The target in this note is the HTH-type transcriptional regulator GlvR from Thomasclavelia ramosa, a helix-turn-helix protein of which the sequence shown may be a single domain. The binder is a nanobody of 126 residues. All structures and outcomes described here are computed by a structure prediction model, and no experiment has tested them. Residue numbers run sequentially along each chain as shown.

Target sequence: MLINQLDDEIIKNLSQSELYILHYVYDHPDEVIDMSIQELAKAVAFSSATILRFCKKLNFSGFAEFKFALKQQNKEIANLKKPISSMDSITSLYDDID

Starting nanobody sequence: QVQLVESGGGLVQAGDSLRLSCAASGRTFETLLSGWFRQALGKEREFVAVIIWSIDYTYYTDSVKGRFTISRDNAKNTVYLQMNSLKPEDTAVYYCARLDFKVSDDGSGIEFTNYWGQGTQVTVSS

Computed backbone of the complex, before any changes:
């Protein structure tokens, strides 16, 4: 997961702009996976070079690898929160019984 | 203008606990991170702890790991430092620091603001 890529050395070296990019990505995870580097740069009001530096500080080779890791994180989070069919059915039956 | 106000400092004995608070007064923006630093007499200011608000990631200097805990309360706009098992070498003035952001009024950029508190004295007697 992307959060598992963070460590003390990475955090110590993030600039203000890179901290904001981290915040933006965490706050908009489903939108970012569909963005080009230029689209993300526009959305956070920084340059594509700044986005690339952010990715490299997080130990990715570039934006494509960063997006792949984010996409995998989104899938893992969604799977953990995905209602199991029986749990969804139990909740629905409970509401109907009431 | 925003002011950070530290509280909770004082004189305690080794082994005691203290909880420092850092409250922001006035209208603040969204917070990226908060931190605690300390400066002992005759020494350089040193990093103690930091929390990244959006992900609750915490990082501590080695000498306080396992004894100190940084936390935050969004509703109170406050950051805390819980200091357990205090030692004489923890004696220092403790400063809180905060990095906020806002989207500029015209929507074209991100404005960052750093705030520092005035400090609170912590003294740990042996």
């Amino acid at each position: 997961m992307l959060i598992n890529q963070l460590d003390d050395e990475i955090i110590k070296n993030l600039s203000q702009s890179e901290l904001y990019i981290l915040h933006y990505v965490y706050d908009h995870p489903d939108e970012v996976i569909d963005m080009s580097i230029q689209e993300l740069a526009k959305a956070v009001a920084f340059s594509s070079a700044t986005i690339l530096r952010f990715c490299k500080k997080l130990n990715f080779s570039g934006f494509a690898e960063f997006k792949f890791a984010l996409k995998q994180q989104n899938k893992e989070i969604a799977n953990l929160k995905k209602p199991i069919s029986s749990m969804d059915s139990i909740t629905s039956l409970y509401d109907d019984i009431d | 203008q925003v002011q950070l106000v530290e509280s909770g400092g004082g004189l305690v004995q080794a082994g005691d606990s203290l909880r420092l608070s850092c409250a922001a007064s006035g209208r603040t923006f969204e917070t990226l991170l908060s931190g605690w630093f300390r400066q002992a007499l005759g020494k350089e200011r040193e990093f103690v702890a930091v929390i990244i608000w959006s992900i609750d990631y915490t990082y501590y200097t080695d000498s306080v790991k396992g004894r100190f805990t940084i936390s935050r309360d969004n509703a109170k706009n406050t950051v805390y430092l819980q200091m357990n098992s205090l030692k004489p070498e923890d004696t220092a003035v403790y400063y809180c620091a905060r990095l906020d952001f806002k989207v500029s009024d015209d929507g074209s950029g991100i404005e960052f603001t750093n705030y520092w508190g005035q400090g609170t004295q912590v003294t740990v007697s042996s």

The starting design sits mainly on helical target surface, from Asp8 through Asp27, with nearby loop residues Leu6, Asp7, Ala45 and Phe46 at the edges. From CDR1, binder Leu32 rests against target Leu19, Tyr20 and His23. In CDR2, binder Ile52 meets Ile11, Ser54 meets His23, and Ile55 meets Tyr26. Binder Tyr57 lies against Leu6, Asp7 and Ile11 and hydrogen-bonds to Asp8, including its backbone, while binder Tyr59 covers Asp8 and Lys12. Framework residue Lys65 forms a salt bridge with the same Asp8. From CDR3, binder Leu99 touches Gln16, Phe101 touches Tyr20 and His23, Ile110 touches Tyr20 and Phe46, and Phe112 spans Gln16, Ser17, Tyr20 and Phe46. This is the first working design, and each variant is compared with the working design of its moment.

Grafting Phe112Ser onto the working design greatly loosens its predicted grip on the target. In CDR3, Phe112 lies against target Gln16, Ser17, Tyr20 and Phe46; with serine there, the model no longer places the binder with confidence. A likely reason is size: serine is too small and too polar to replace an aromatic ring across four residues. The working design keeps Phe112.

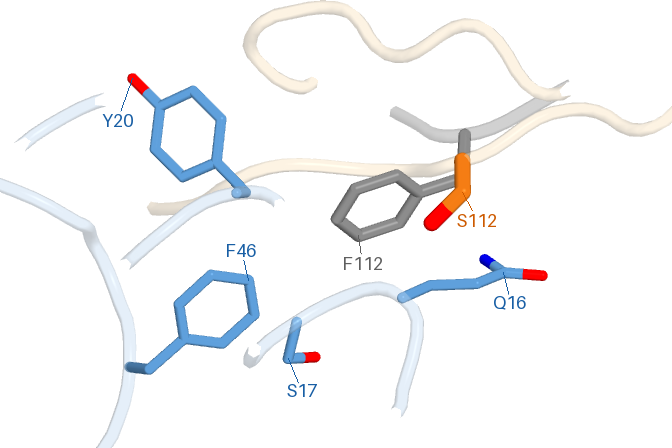
Close-up of Phe112Ser laid onto the earlier pose, with the old side chain in gray, the new one in orange and target residues Gln16, Ser17, Tyr20 and Phe46 in blue. Dashes in these pictures mark polar contacts in a single prediction; the text goes by what most predictions agree on, which may be fewer bonds.

With Leu33Ala in CDR1 and Ser54Ala in CDR2 applied together, binding to the target is presumably enhanced, by a plain margin. Leu33 has only a marginal contact with target Leu19, and Ala33 has no steady one. Ala54 stays against target His23, as Ser54 does. Alanine's lack of a hydroxyl may suit that contact better, but the two replacements are not separated, so neither can be credited alone. Both are carried forward.

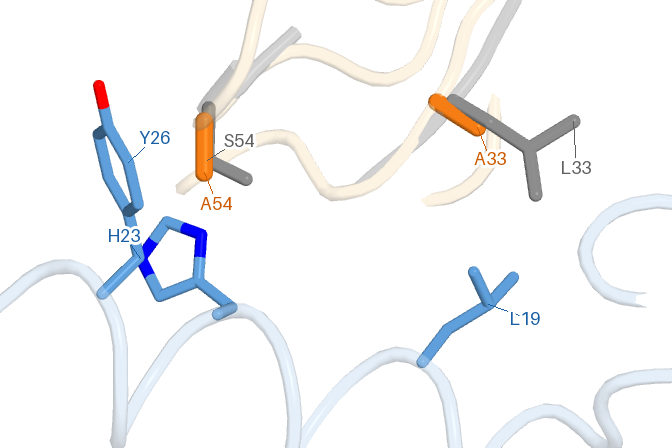
Close-up of Ser54Ala and Leu33Ala, with target residues Leu19, His23 and Tyr26.

Val103Thr, in CDR3, has no clear effect on predicted binding. Val103 only grazes target Tyr20, and Thr103 makes no steady contact at all. The two side chains are similar in size, and little seems to rest on this one, which would explain why a more polar group is tolerated. The replacement is not adopted, and the working design retains valine.

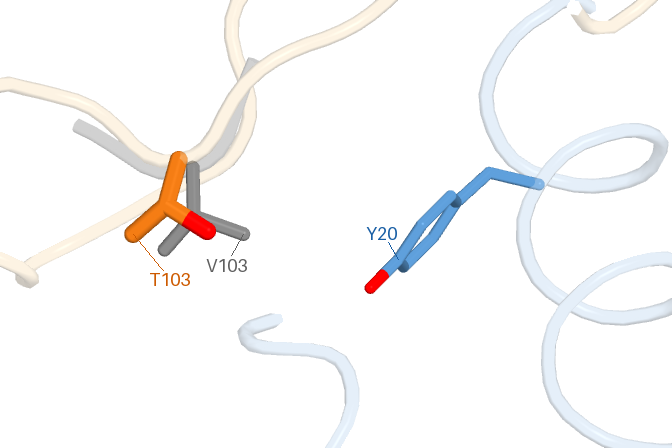
Close-up of Val103Thr, with target residue Tyr20.

The pair Leu32Thr in CDR1 and Ile55Leu in CDR2 weakens predicted binding to the target by a large margin. Before the change, Leu32 covers target Leu19, Tyr20 and His23, and Ile55 rests on target Tyr26; afterwards, neither new residue has a reliable placement. Threonine is smaller and more polar than leucine, a plausible handicap beside Leu19 and Tyr20, whereas isoleucine to leucine is a mild exchange. Still, the pair alone cannot show which replacement does the harm. Neither is kept.

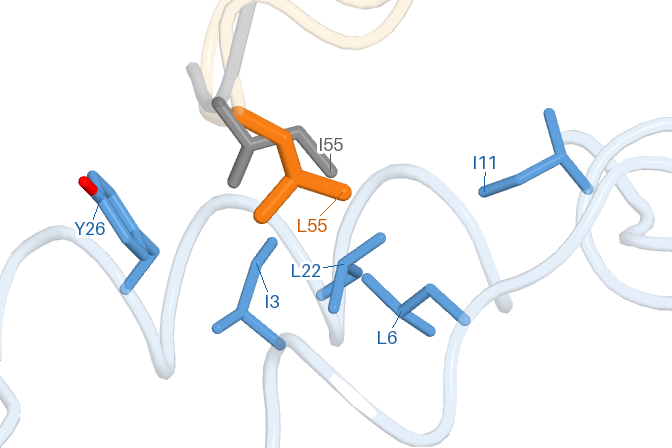
Close-up of Ile55Leu laid onto the earlier pose, with target residues Ile3, Leu6, Ile11, Leu22 and Tyr26.

Ile110Pro in the binder's CDR3 is expected to raise affinity for the target, a plain gain over the working design. The contacts do not say why: isoleucine and proline both rest on target Tyr20 and Phe46. Proline is the more rigid residue and may help hold the loop in shape, though that is only a possibility. What the model does show is that a compact, nonpolar side chain is enough to preserve this contact. Pro110 joins the working design.

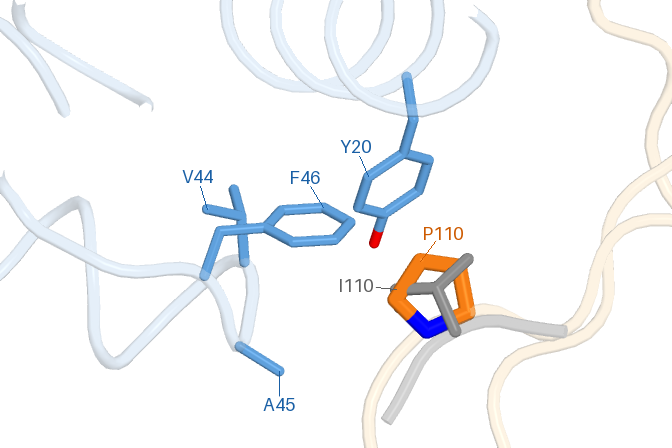
Close-up of Ile110Pro, with target residues Tyr20, Val44, Ala45 and Phe46.

Per the run, Pro110His appears to compromise binding severely. Histidine actually gathers more partners than proline: it keeps target Tyr20 and Phe46, adds Val44 and Ala45, and hydrogen-bonds to Tyr20 and to the backbone of Val44. Yet the predicted pose shifts as a whole. The local contacts therefore don't account for the loss, although the larger, polar ring may be gaining its bonds at the expense of the overall fit. Pro110 stays.

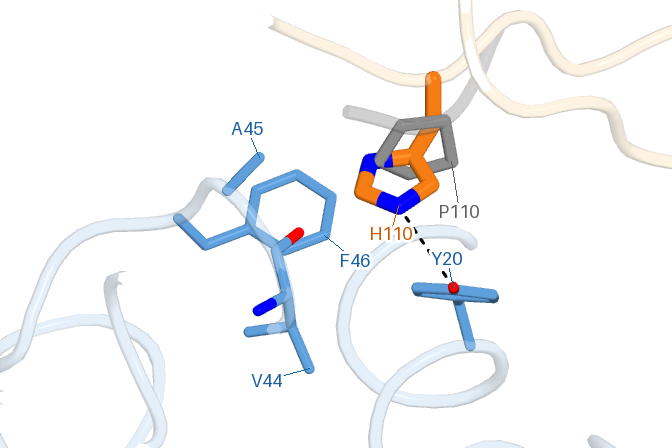
Close-up of Pro110His, with target residues Tyr20, Val44, Ala45 and Phe46.

Grafting Phe101Tyr onto the working design loosens its predicted grip on the target, again by a large margin. In CDR3, Phe101 lies against target Tyr20 and His23. Tyr101 holds both and adds a hydrogen bond to His23, but the pose moves, and binder Tyr57 no longer packs against target Asp8. Tyrosine differs from phenylalanine only by a hydroxyl, so accommodating that extra polar group probably costs more than its bond returns. Phe101 is retained.

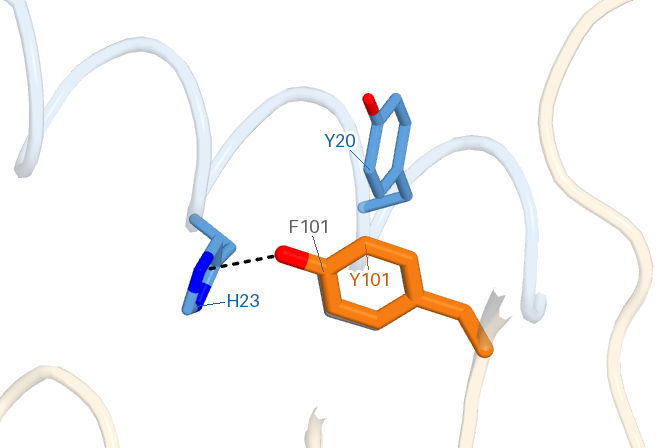
Close-up of Phe101Tyr, with the old binder laid onto the new pose and target residues Tyr20 and His23.

With Leu32Gln in CDR1 and Phe112Tyr in CDR3 applied, binding to the target is presumably much reduced. The working design has Leu32 on target Leu19, Tyr20 and His23, and Phe112 on target Gln16, Ser17, Tyr20 and Phe46. The model finds no trustworthy arrangement for the doubly changed interface. Both replacements bring polar groups into largely nonpolar contacts, which may be the common problem, but their separate shares are unknown. Neither is carried forward.

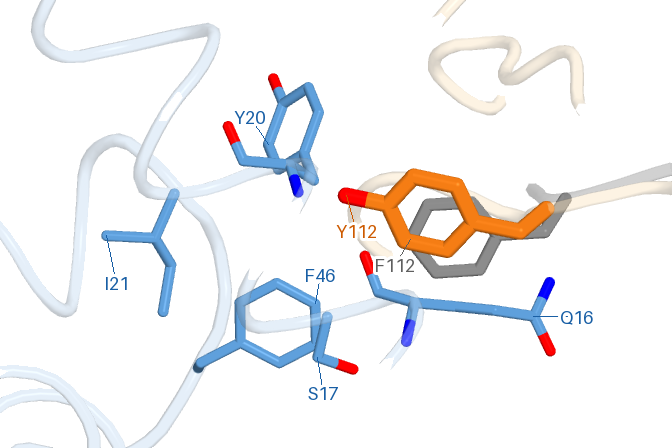
Close-up of Phe112Tyr laid onto the earlier pose, with target residues Gln16, Ser17, Tyr20, Ile21 and Phe46.

Phe112Thr weakens predicted binding by a large margin. Here the model does offer a pose, though a shifted one, in which Thr112 packs against target Gln16 and hydrogen-bonds to it. The contacts that Phe112 makes with target Ser17, Tyr20 and Phe46 are gone. Threonine is probably too small to span the same surface, and one polar bond seems a poor exchange for the lost coverage. Phe112 remains in the working design.

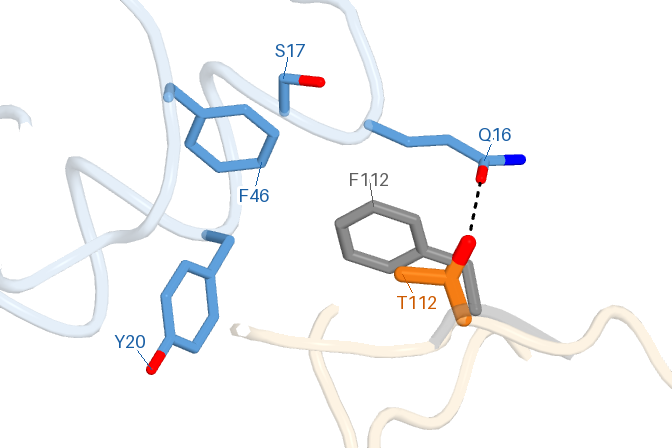
Close-up of Phe112Thr, with target residues Gln16, Ser17, Tyr20 and Phe46.

Tyr59Arg in CDR2 together with Val103Thr in CDR3 weakens predicted binding to the target, plainly but not drastically. Tyr59 covers target Asp8 and Lys12, while Arg59 keeps only Asp8. Position 103 touches target Tyr20 before and after. Elsewhere, binder Tyr57 loses its packing on target Asp7, and the salt bridge from binder Lys65 to Asp8 disappears. Arginine's positive charge near Lys12 is a likely source of trouble. Val103Thr alone is neutral in an earlier background, which also points towards position 59 without proving it. Neither replacement is kept.

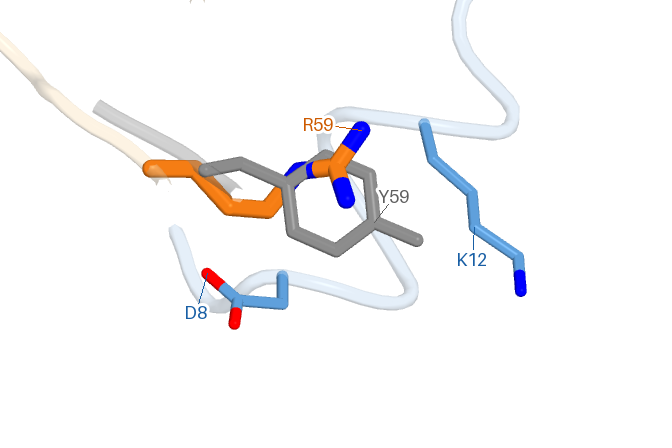
Close-up of Tyr59Arg, with target residues Asp8 and Lys12.

Ile52Trp in the binder's CDR2 is expected to lower affinity for the target considerably. In the working design, Ile52 sits against target Ile11 and Leu19. Trp52 keeps Leu19 but gives up Ile11, reaching instead to target Leu22, His23 and Tyr26, and binder Tyr57 loses its packing on Asp8. The new side chain touches more residues, so contact number is no guide here; its bulk probably disturbs a close fit. Ile52 stays.

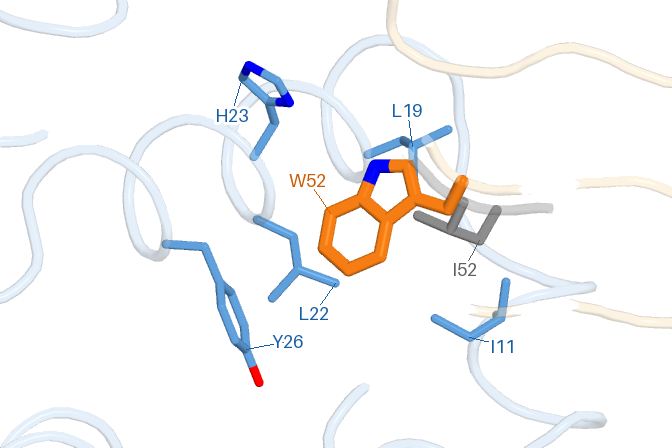
Close-up of Ile52Trp, with target residues Ile11, Leu19, Leu22, His23 and Tyr26.

Per the run, Leu32Lys appears to compromise binding heavily. This variant changes CDR1 position 32 and nothing else, so the loss belongs to that replacement. Leu32 lies against target Leu19, Tyr20 and His23; with lysine, the model has no dependable pose. A positive charge is likely to be unwelcome where leucine makes nonpolar contacts, particularly next to Leu19. The working design keeps Leu32.

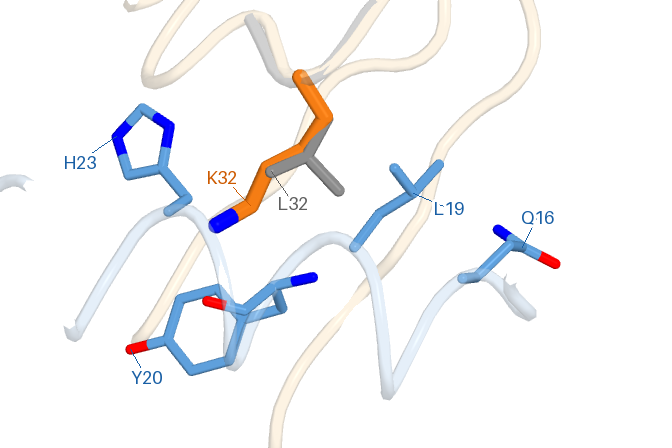
Close-up of Leu32Lys laid onto the earlier pose, with target residues Gln16, Leu19, Tyr20 and His23.

Grafting Thr31Val in CDR1 and Pro110Val in CDR3 onto the working design loosens its predicted grip on the target, by a plain margin. Position 31 has only a slight contact with target His23, whichever residue it carries. Val110 rests on target Tyr20 and Phe46, just as Pro110 does. The one listed loss is the packing of binder Tyr57 on Asp8, which hardly explains the result. The two replacements are not separated, and the working design retains Thr31 and Pro110.

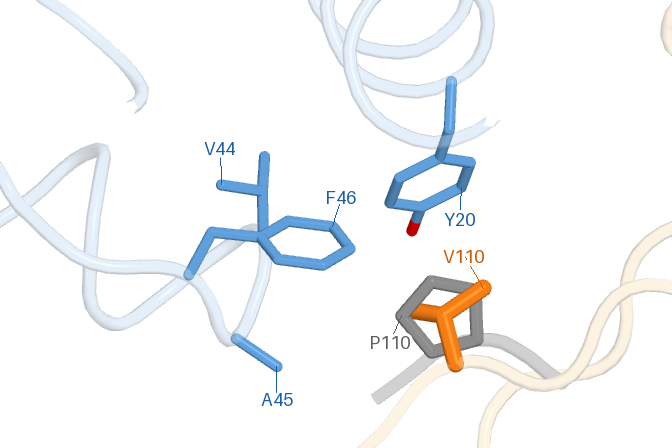
Close-up of Pro110Val, with target residues Tyr20, Val44, Ala45 and Phe46.

With Thr58Ser in CDR2 and Phe112Ile in CDR3 applied, binding to the target is presumably much reduced. Thr58 makes only slight contact with target Asp8, whereas Phe112 covers Gln16, Ser17, Tyr20 and Phe46. The model cannot place the changed binder with confidence. Isoleucine is nonpolar but lacks an aromatic ring, so greasiness alone may not satisfy position 112, although the accompanying serine leaves some doubt. Both original residues stay.

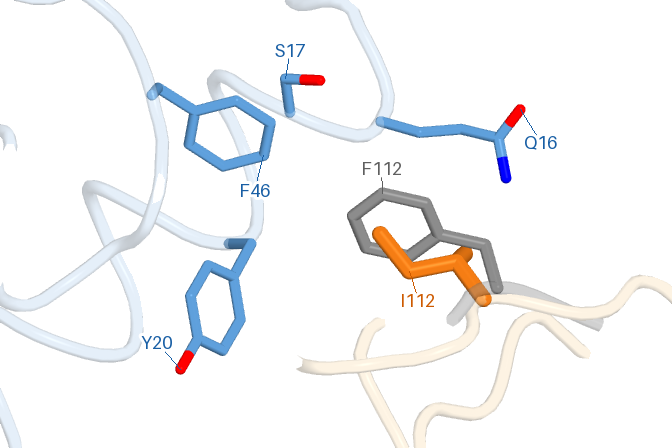
Close-up of Phe112Ile laid onto the earlier pose, with target residues Gln16, Ser17, Tyr20 and Phe46.

The combination of Tyr57Trp in CDR2 and Phe101Leu in CDR3 weakens predicted binding by a large margin. Tyr57 packs against target Asp7, Asp8 and Ile11 and hydrogen-bonds to Asp8 and its backbone; Phe101 lies on target Tyr20 and His23. No confident placement survives the double change. Tryptophan is bulkier and lacks tyrosine's hydroxyl, while leucine lacks an aromatic ring, so either could contribute. The damage cannot be divided between them, and neither is adopted.

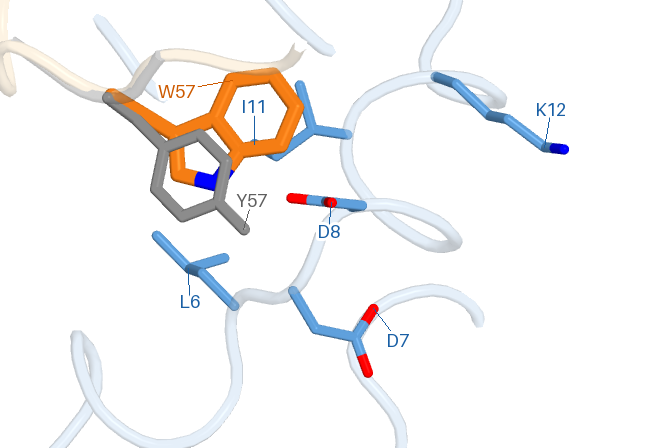
Close-up of Tyr57Trp laid onto the earlier pose, with target residues Leu6, Asp7, Asp8, Ile11 and Lys12.

Phe112Ser, now tested in the background containing Ala33, Ala54 and Pro110, weakens predicted binding to the target by a large margin. The same replacement has the same outcome in the starting background. Phe112 still spans target Gln16, Ser17, Tyr20 and Phe46, and Ser112 still leaves the model without a confident pose. The intervening changes evidently do not compensate for the missing ring. Phe112 is kept.

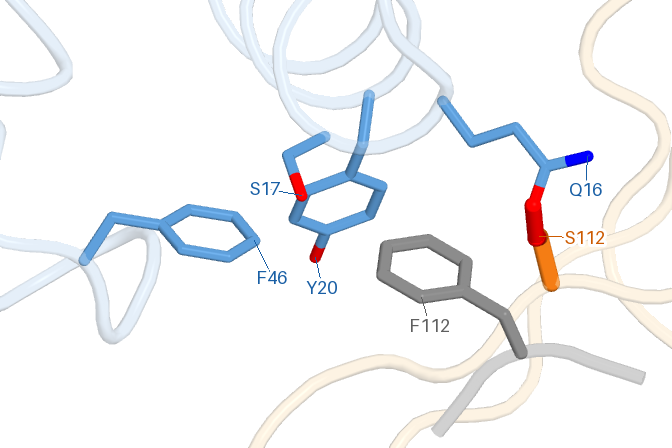
Close-up of Phe112Ser, with target residues Gln16, Ser17, Tyr20 and Phe46.

Leu32Lys in CDR1 and Thr58Ser in CDR2, made together in the binder, are expected to lower affinity for the target sharply. Leu32 again gives up its place against target Leu19, Tyr20 and His23, Thr58 its slight contact with Asp8, and the pose is no longer reliable. Since Leu32Lys does comparable damage by itself, lysine's charge is a sufficient explanation; what the serine adds cannot be read from this pair. Neither replacement is carried forward.

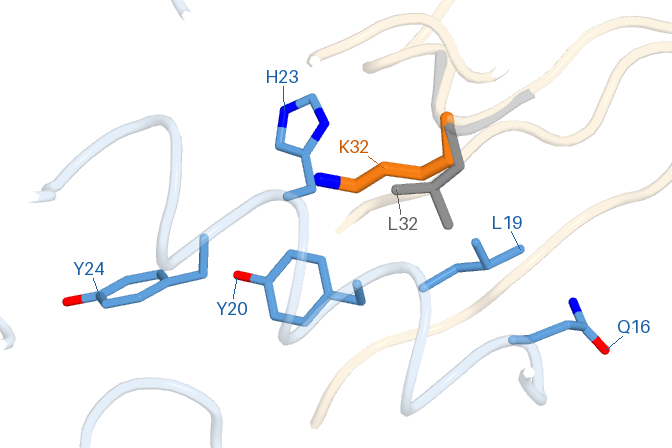
Close-up of Leu32Lys laid onto the earlier pose, with target residues Gln16, Leu19, Tyr20, His23 and Tyr24.

Per the run, Leu32Phe in CDR1 with Asn114Ser in CDR3 appears to compromise binding severely. Leu32 occupies the surface of target Leu19, Tyr20 and His23, while Asn114 makes only a faint contact with target Gln16. The model finds no confident pose for the pair. Phenylalanine is nonpolar like leucine but larger, so size may matter at position 32 as well as polarity. Asn114Ser is not tested alone, and this remains tentative. Leu32 and Asn114 stay.

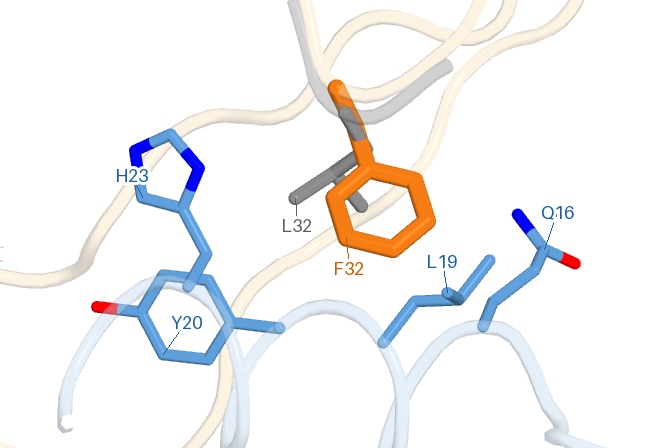
Close-up of Leu32Phe laid onto the earlier pose, with target residues Gln16, Leu19, Tyr20 and His23.

Grafting Ile55Leu and Tyr59Leu, both in CDR2, onto the working design improves its predicted grip on the target by a plain margin. Leu55 keeps the contact with target Tyr26 and adds Leu22. Leu59 keeps target Asp8 and exchanges Lys12 for Ile11. Binder Tyr57 loses its packing on Asp8 but keeps its hydrogen bonds there. The gain plausibly comes from more nonpolar contact, with Leu22 and Ile11 newly covered, though the two replacements are not separated. Both enter the working design.

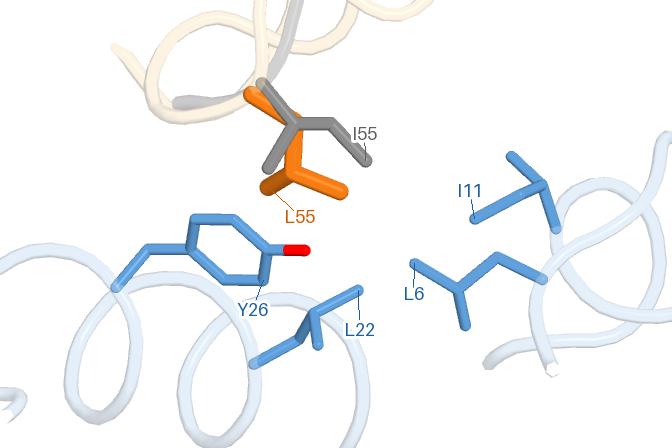
Close-up of Ile55Leu, with target residues Leu6, Ile11, Leu22 and Tyr26.

The last working design is the best overall. It differs from the start by Leu33Ala, Ser54Ala, Ile55Leu, Tyr59Leu and Ile110Pro, and its predicted binding is far stronger than that of the starting design.

Final nanobody sequence: QVQLVESGGGLVQAGDSLRLSCAASGRTFETLASGWFRQALGKEREFVAVIIWALDYTLYTDSVKGRFTISRDNAKNTVYLQMNSLKPEDTAVYYCARLDFKVSDDGSGPEFTNYWGQGTQVTVSS

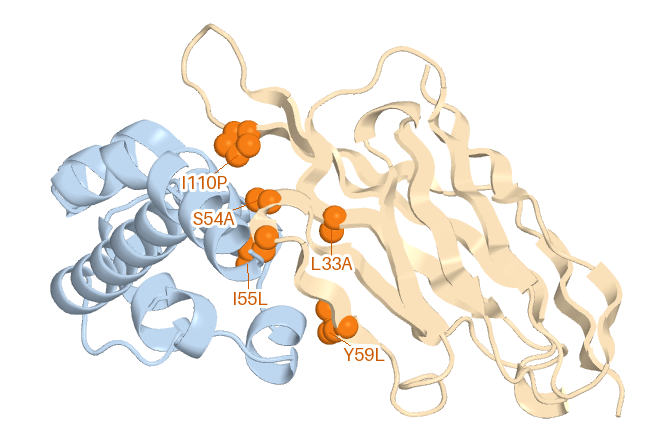
The whole final complex, with the target in pale blue, the binder in pale orange and the side chains that differ from the start shown as orange spheres.

Taken together, the predictions favor a binder that lays a mostly nonpolar surface along the target's helices and anchors one end at Asp8. Position 112 wants phenylalanine, against Gln16, Ser17 and Tyr20: serine and threonine each fail alone, and tyrosine and isoleucine fail in company. Position 32 wants leucine, against Leu19, Tyr20 and His23. Lysine fails there alone, and threonine, glutamine and phenylalanine fail in pairs. Phenylalanine also suits position 101, where even tyrosine's extra hydroxyl is costly, and isoleucine suits position 52, where tryptophan is too disruptive.

At the Asp8 end, the predictions favor keeping Tyr57 for its hydrogen bonds and Lys65 for its salt bridge, though Tyr57 is challenged only alongside another change and Lys65 never is. Leucines at 55 and 59 do well as a pair over Leu22, Tyr26, Asp8 and Ile11, while arginine at 59, near Lys12, looks unfavorable. Position 110 favors proline against Tyr20 and Phe46; histidine is clearly worse, and valine probably so. Alanine works at 54 beside His23, at least together with Ala33, and position 103 is tolerant.

The things to avoid are charge or added polarity in the nonpolar center, small residues in place of Phe112, and bulk at position 52. New hydrogen bonds or extra contacts are not reliable signs of improvement, since His110, Tyr101, Thr112 and Trp52 each gain some while the prediction worsens. One untested concern remains: binder Glu30 lies close to target Asp27, and these like charges should repel, so a neutral or positive residue there would be a reasonable next variant.